Q: A lone histidine sits among the leucines and charged side chains of this site. What protein does it belong to?

A: An Aeromicrobium Topo IIA-type catalytic domain-containing protein, possibly just one domain of it. All structures and changes in binding described here are predictions, not measurements.

Q: Take these two sequences.

Target: MDDEAHEYTDDDVRRILERLHILQALHDALQRWREVTDVIHSSTSEKHARGRLREFMGFDDVQAQAVMDIQVRRATAEDRERIRRDLDRMKDELAIALEQRRRRRP

Starting 85-residue minibinder: MSKLREILIEILMYAQEELKNSEEFNDIIDFVTYAVFAIEEESSEEVLEKLEKKAEKYEKKLNDEKSKKVFKEAFKFAEEYLEEQ

In silico complex, binder last:
């Protein structure tokens, strides 16, 4: 019975990908935090800053908004490492989910 | 949009088999997640142009021919899907 092995559904795969999409943007922004804050500080409005981040970082709207919502306290080395660990954990979960999906295919 | 997601998940399973959870696989994941969300919001030539630019960026980061081949096949599939829209 596969249920005790934490079976991942296709909906779970979608949720993992959605989380990775956001975590990747947060990680990238925090790695370039000085540049991101310079863009924001030099912008005339929140809308202007989001547009510039989309172009500068290659983000979509959801990613840019998530970066605009970063609390300053998350920019510490400890919190940047926590985001990295979250990324690694979600990638491990994705790998498991994909292997389970592969076994379900004819 | 479930058919598109099934296809993108198949691309991820193919990439995983070929790249075995390498750092190159991480670049494929990033490309696929962007494709999934860009396509859902827009299915225009603008989306194709953005995907093409991202494909060029990620292909340049790949260091071996196996990884490049997997990435090119994934991009070709996404491009064909959008053109059929």
């Amino acid at each position: 019975m596969d249920d005790e092995a934490h079976e991942y559904t296709d909906d779970d795969v979608r949720r993992i990908l959605e989380r990775l999409h956001i975590l990747q943007a947060l990680h990238d922004a925090l790695q370039r935090w000085r540049e991101v804050t310079d863009v924001i500080h030099s912008s005339t409005s929140e809308k202007h800053a989001r547009g510039r981040l989309r172009e500068f970082m290659g983000f979509d709207d959801v990613q840019a908004q998530a970066v605009m919502d970063i609390q300053v306290r998350r920019a510490t080395a400890e919190d940047r490492e926590r985001i990295r660990r979250d990324l690694d954990r979600m990638k491990d979960e994705l790998a498991i989910a994909l292997e389970q999906r592969r076994r379900r295919r004819p | 949009m479930s058919k598109l997601r099934e296809i993108l998940i198949e691309i991820l399973m193919y990439a995983q088999e070929e790249l075995k959870n390498s750092e190159e696989f991480n670049d494929i994941i990033d490309f696929v997640t962007y494709a999934v969300f860009a396509i859902e919001e827009e299915s225009s030539e603008e989306v194709l142009e953005k995907l093409e630019k991202k494909a060029e960026k990620y292909e340049k980061k790949l260091n071996d021919e196996k990884s490049k081949k997997v990435f090119k096949e994934a991009f070709k599939f996404a491009e064909e899907y959008l053109e059929e829209q």

Each candidate mutates the best binder so far, the working design. What do E10K in helix 1 and E40I in helix 2 do?

A: The calculation disfavors them. Binder E10 forms a salt bridge with target R105, which lysine would probably repel, while E40 has no steady partner. The candidate cannot be placed reliably, so its contacts are unknown.

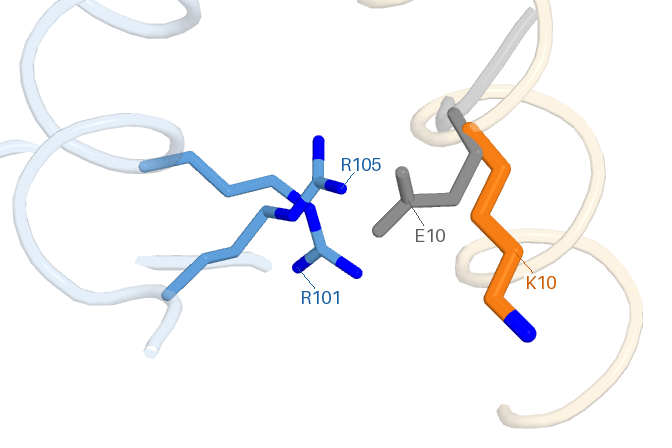
E10K overlaid on the earlier pose near R101 and R105, with the old side chain gray, the new orange and target residues blue. Each close-up shows one of several predicted models, with close polar atoms joined by dashes; some don't hold up in repeat predictions, and the text doesn't count them.

Q: What about N21Q in a loop, with Y34F and F37E in helix 2?

A: Disfavored, with no dependable pose. Binder N21 and Y34 only graze the target, but F37 rests against its L17, E18 and the histidine, H21. Trading that ring for an acid beside E18 is a plausible cause.

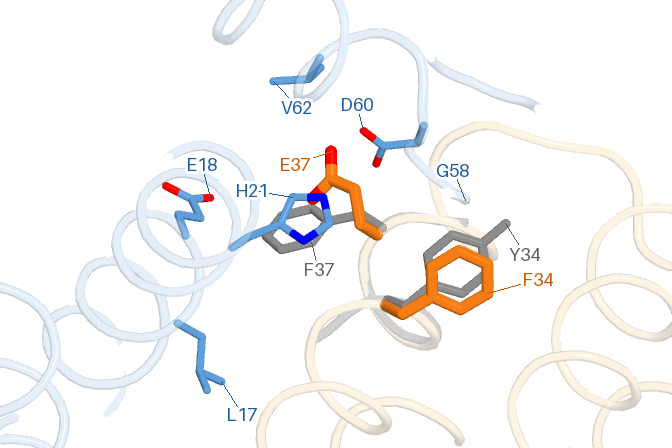
F37E and Y34F overlaid on the earlier pose near target L17, E18 and H21.

Q: D30N with F37H?

A: The calculation is about indifferent, so the working design stays. N30 still touches target Q24 and adds a hydrogen bond to K91, while H37 keeps target E18 and H21 but loses L17. Gain and loss may cancel.

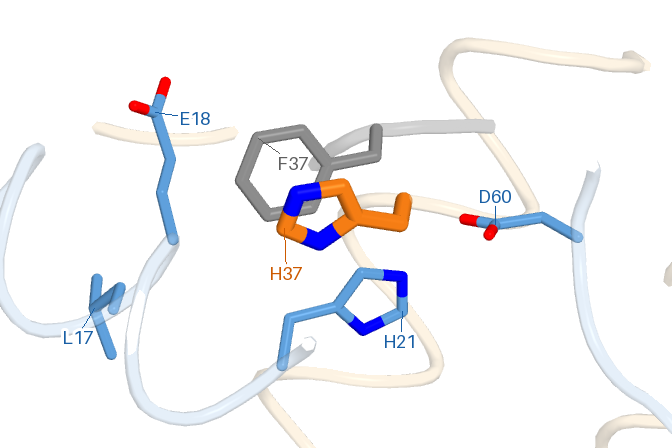
F37H with target L17, E18, H21 and D60.

Q: Y34F with E41H, both in helix 2?

A: This pair is favored and becomes the working design. Without its hydroxyl, the ring at 34 settles against target H21, F59 and Q63. H41 meets target V62 and removes an acid from beside D60 and D61, plausibly easing repulsion. Binder E46 also gains a salt bridge to target R54. Neither mutation can be credited alone.

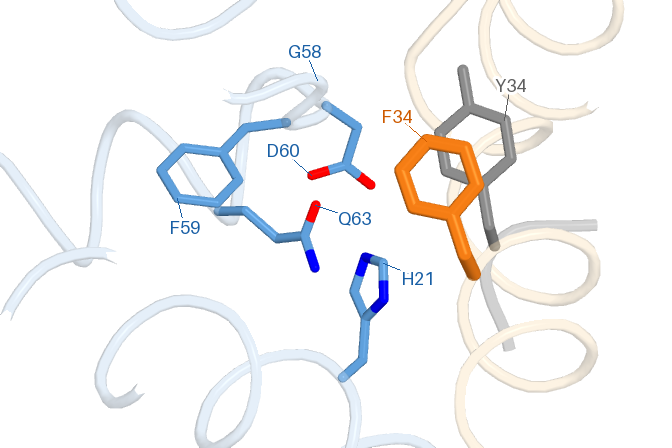
Y34F with target H21, F59 and Q63.

Q: R5L in helix 1, T33A in helix 2 and E42Y in the following loop?

A: The calculation strongly favors them, and all three are carried forward. Binder R5 sits near the like charge of target R14, whereas leucine lies against D10 and R14 without that repulsion. The smaller A33 touches target L17 and H21 instead of L20 and H21, perhaps letting the helix nestle closer. Y42 gives up a salt bridge to target R54 and only brushes D60, so the gain probably arises elsewhere.

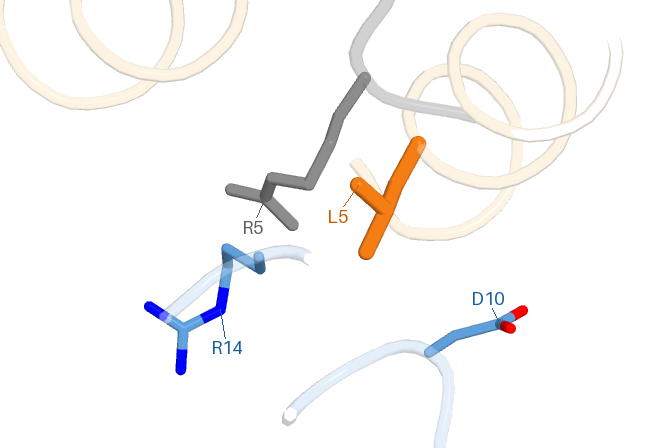
R5L with target D10 and R14.

Q: E6Q and M13T, in helix 1?

A: They are disfavored. Q6 removes a like charge near target D10, but methionine spans target L98, R101 and R102, and threonine reaches only R102. The lost reach likely outweighs the relief.

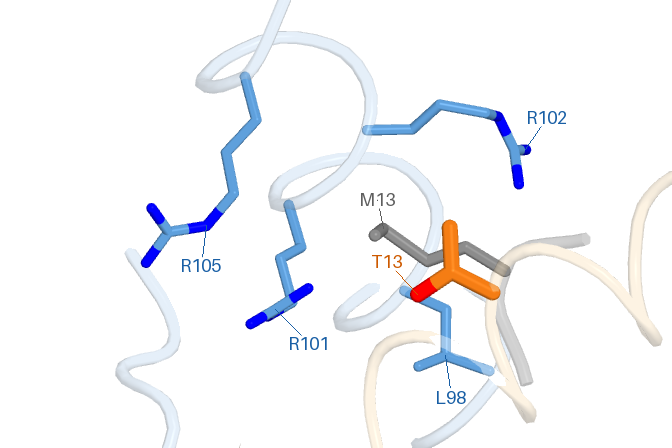
M13T with target L98, R101 and R102.

Q: M13E with Q16H?

A: The prediction goes against them. E13 gains a salt bridge with target R101 but leaves L98, and H16 touches target A95 and L98 without glutamine's hydrogen bond to R102. The new charge pair apparently cannot cover the losses.

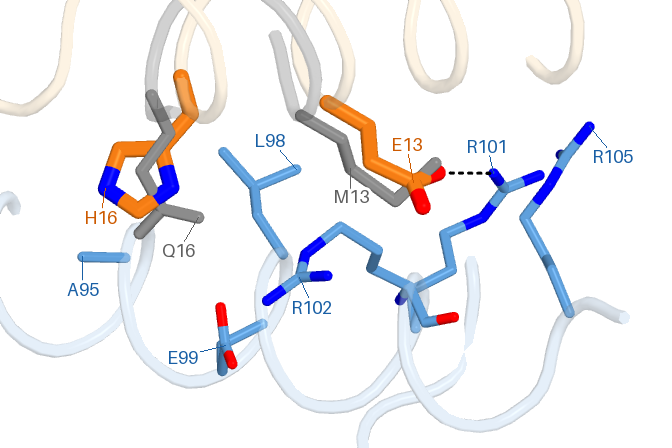
M13E and Q16H with target A95, L98, R101 and R102.

Q: L5T with E6P?

A: Disfavored by the calculation. T5 keeps target R14 but loses D10. P6 sheds the unwelcome charge, yet hardly contacts anything, and proline may unsettle helix 1.

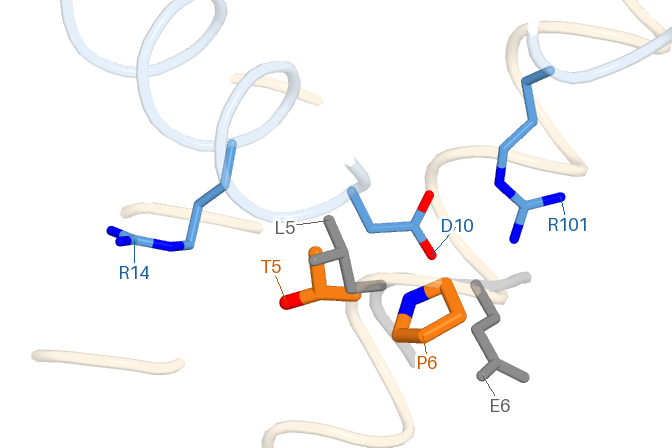
L5T and E6P with target D10, R14 and R101.

Q: F37I with E40V?

A: This candidate is disfavored. Binder F37 now spans target H21, D60 and V62, while isoleucine touches only E18 and H21. V40 escapes repulsion from target E18 but forfeits a salt bridge with R14. Either loss could matter.

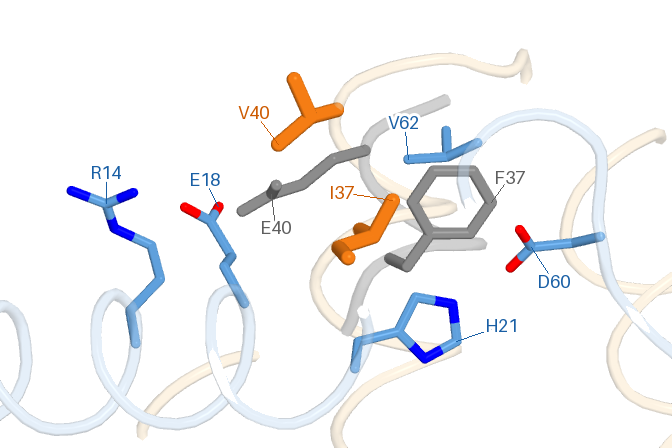
F37I and E40V with target R14, E18, H21, D60 and V62.

Q: E6K with L12Y?

A: The calculation heavily disfavors them and yields no trustworthy pose. Lysine might suit nearby target D10, but binder L12 fits between target L17 and L98, where a bulky, polar-tipped tyrosine may not.

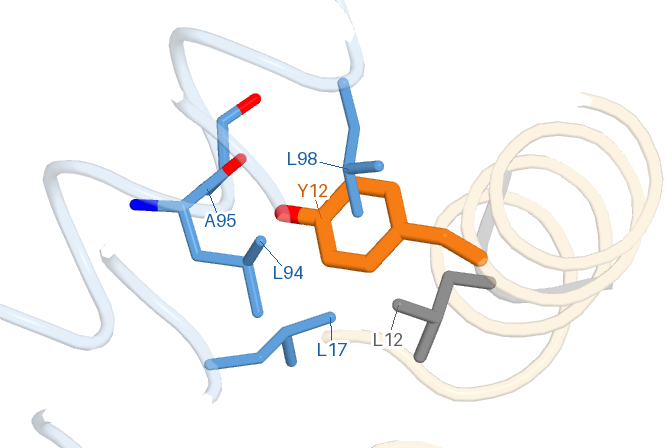
L12Y overlaid on the earlier pose near target L17, L94, A95 and L98.

Q: A33L, F37M and Y42F?

A: Strongly disfavored, again without a reliable pose. Leucine may crowd target L17 and H21 where alanine fits, and methionine lacks the flat ring at 37. Binder Y42 has little contact to lose.

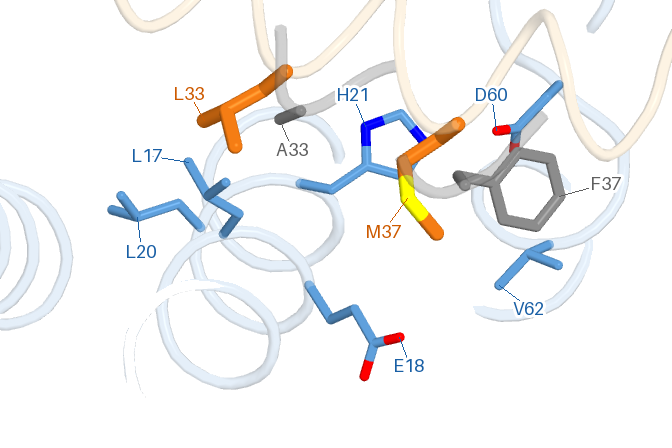
F37M and A33L with target L17, H21, D60 and V62.

Q: V36I with F37R, in helix 2?

A: They are disfavored by a wide margin. I36 gains contact with target R14, but R37 merely skims V62, abandoning H21 and D60. Even with target acids nearby, arginine forms no salt bridge to replace the ring's packing.

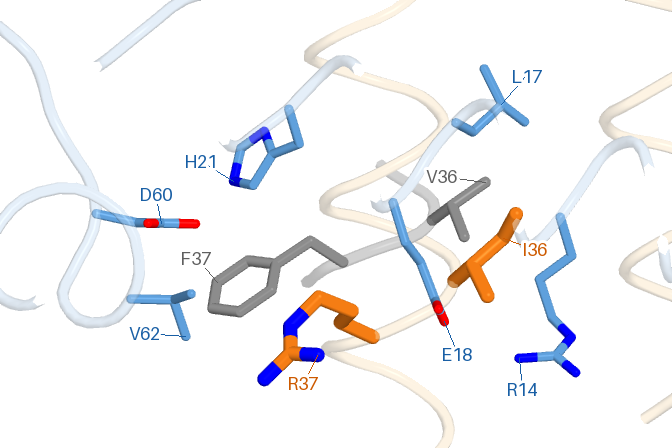
F37R and V36I with target R14, H21, D60 and V62.

Q: E17G in helix 1 and F25E in helix 2?

A: The calculation sharply disfavors this pair. Glycine erases binder E17's salt bridge with target R102 and may loosen the helix. F25 lightly touches target L98, a poor partner for an acid. Neither replacement holds a steady contact.

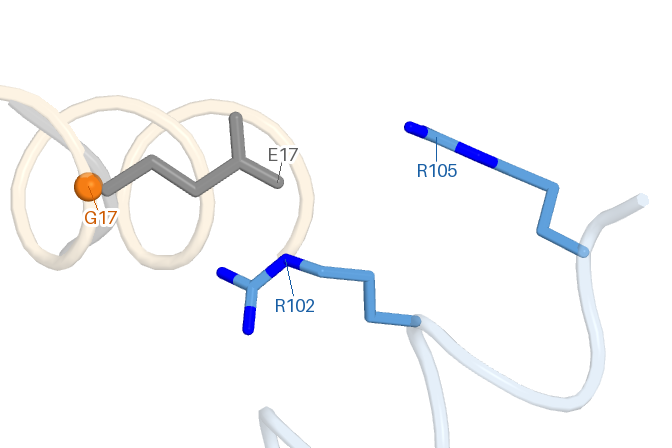
E17G with target R102 and R105.

Q: I9K in helix 1, with F37N?

A: Greatly disfavored. Like isoleucine, K9 touches target V13, and it adds a salt bridge to D10, but its charge also lands near R101. N37 retains only target H21. Repulsion and lost packing may both contribute.

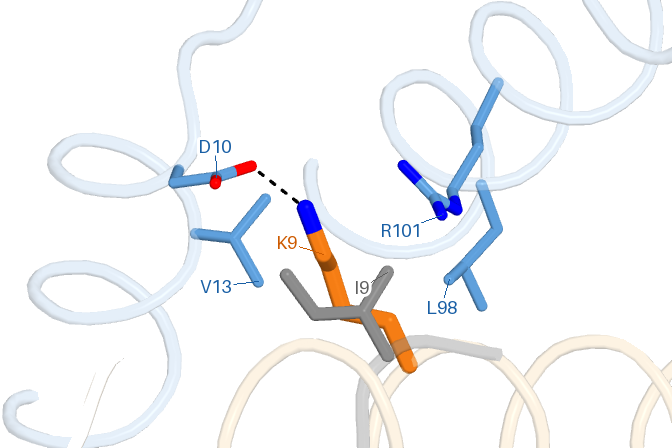
I9K with target D10, V13 and R101.

Q: M13E, A33S and F37Y?

A: The combination is disfavored. E13 pairs with target R101 and R105 and keeps L98, but loses R102. S33 and Y37 keep their predecessors' partners. The contacts give no clear explanation, though burying new polar groups could be costly.

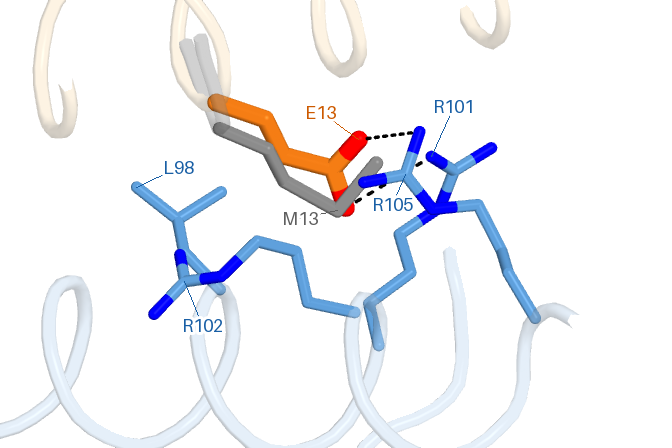
M13E with target L98, R101, R102 and R105.

Q: What do D30N and F37H do on the present working design?

A: Here the calculation disfavors them. N30 touches target Q24 without the earlier bond to K91. H37 hydrogen-bonds to target E18 and keeps H21 and V62, but loses D60. A pair that is neutral in one setting can cost something in another.

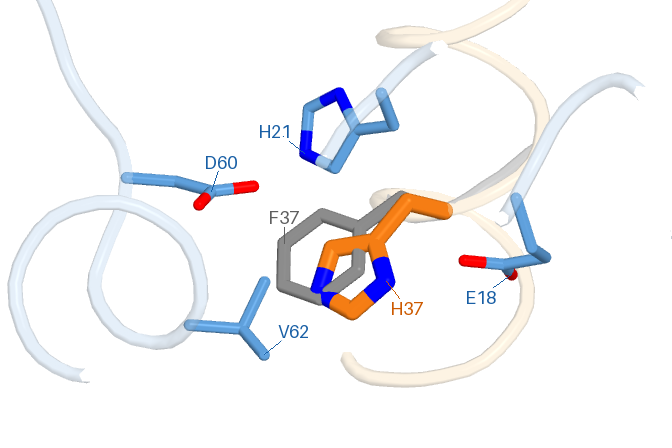
F37H with target E18, H21, D60 and V62.

Q: Q16L, E17L and F37Y?

A: These are strongly disfavored. The leucines preserve contact with target L98 and R102, but cannot make the hydrogen bond and salt bridge to R102, and binder M13's backbone bond to it disappears too. Y37 keeps the same partners, so suspicion falls on the lost polar bonds.

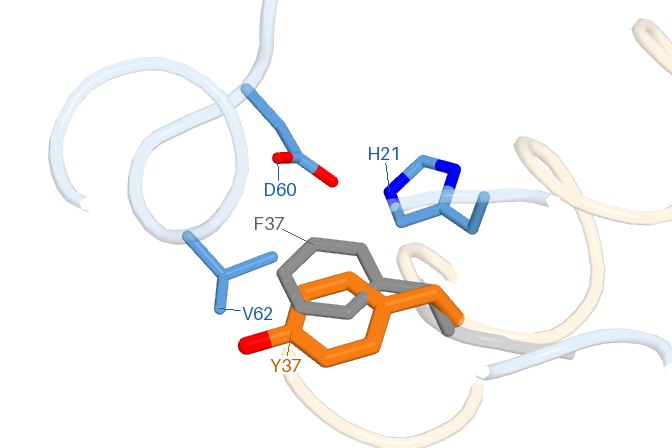
F37Y with target H21, D60 and V62.

Q: I29V with V36K, in helix 2?

A: The calculation favors them, and both join the working design. V29 still meets target L94. Where V36 scarcely reaches the target, lysine lays its chain along L17 and forms a salt bridge with E18. That looks the likelier source of the gain, though it is not isolated. Binder F25 also closes on target L98, and Y42 hydrogen-bonds to D61.

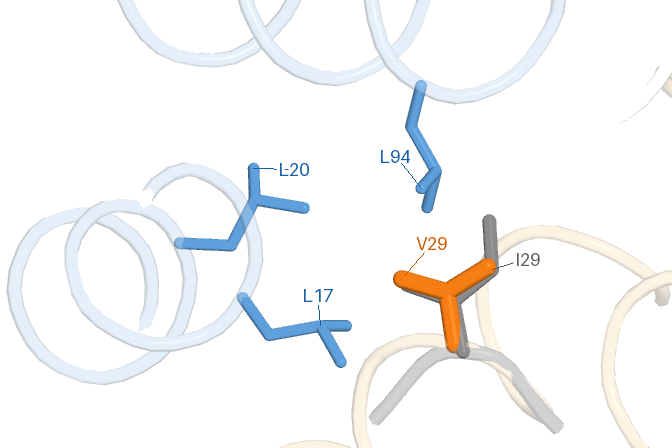
I29V with target L17, L20 and L94.

Q: Q16N with N26D?

A: Heavily disfavored. Binder Q16 hydrogen-bonds to target R102 and the backbone of A95, while asparagine, one carbon shorter, makes neither bond and just touches L98. D26, in helix 2, stays against target K91, which gains a salt bridge from binder D30, apparently too little compensation.

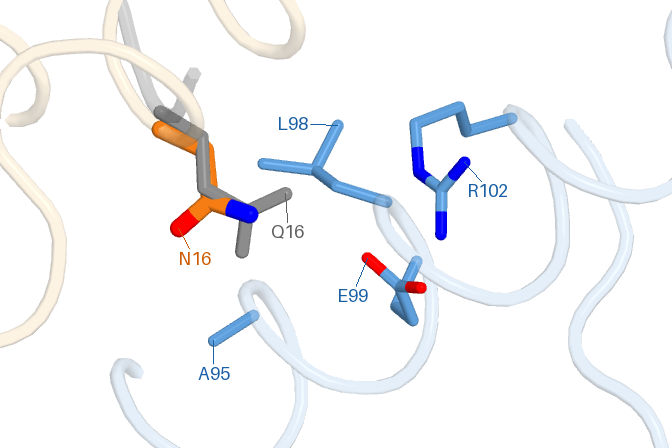
Q16N with target A95, L98 and R102.

Q: Which design comes out best overall?

A: The one carrying R5L, I29V, T33A, Y34F, V36K, E41H and E42Y. The calculation favors it far above the start, and its predicted interface is confident.

Final sequence: MSKLLEILIEILMYAQEELKNSEEFNDIVDFVAFAKFAIEHYSSEEVLEKLEKKAEKYEKKLNDEKSKKVFKEAFKFAEEYLEEQ

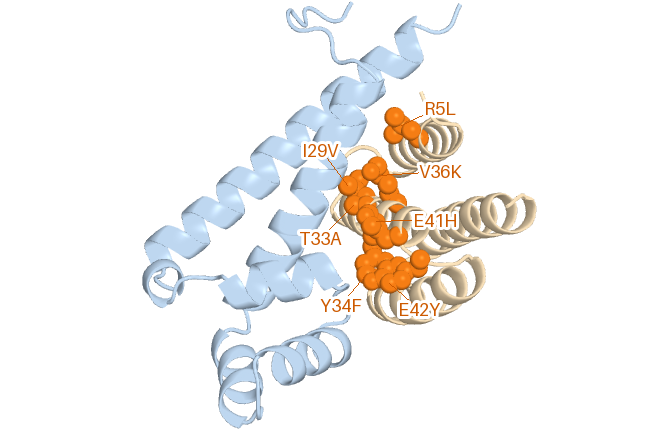
The final complex, with the target pale blue, the binder pale orange and side chains that differ from the start as orange spheres.

Q: So what does this target want from a binder?

A: Mutations come in groups, so individual preferences are inferences. In binder helix 1, the predictions favor nonpolar L5, I9, L12 and M13 against target R14, V13, L17 and L98. They also favor polar side chains long enough to reach target arginines: E10 for R105, and Q16 and E17 for R102.

In helix 2, they favor a small residue at 33 and phenylalanines at 34 and 37 around target H21, a modest nonpolar residue at 29 against L94, and lysine at 36 for E18. They lean against an acid at 41 near target D60 and D61, positive charges beside target arginines, extra bulk at 12 or 33, shorter side chains at 13 or 16, and giving up nonpolar packing for a new salt bridge.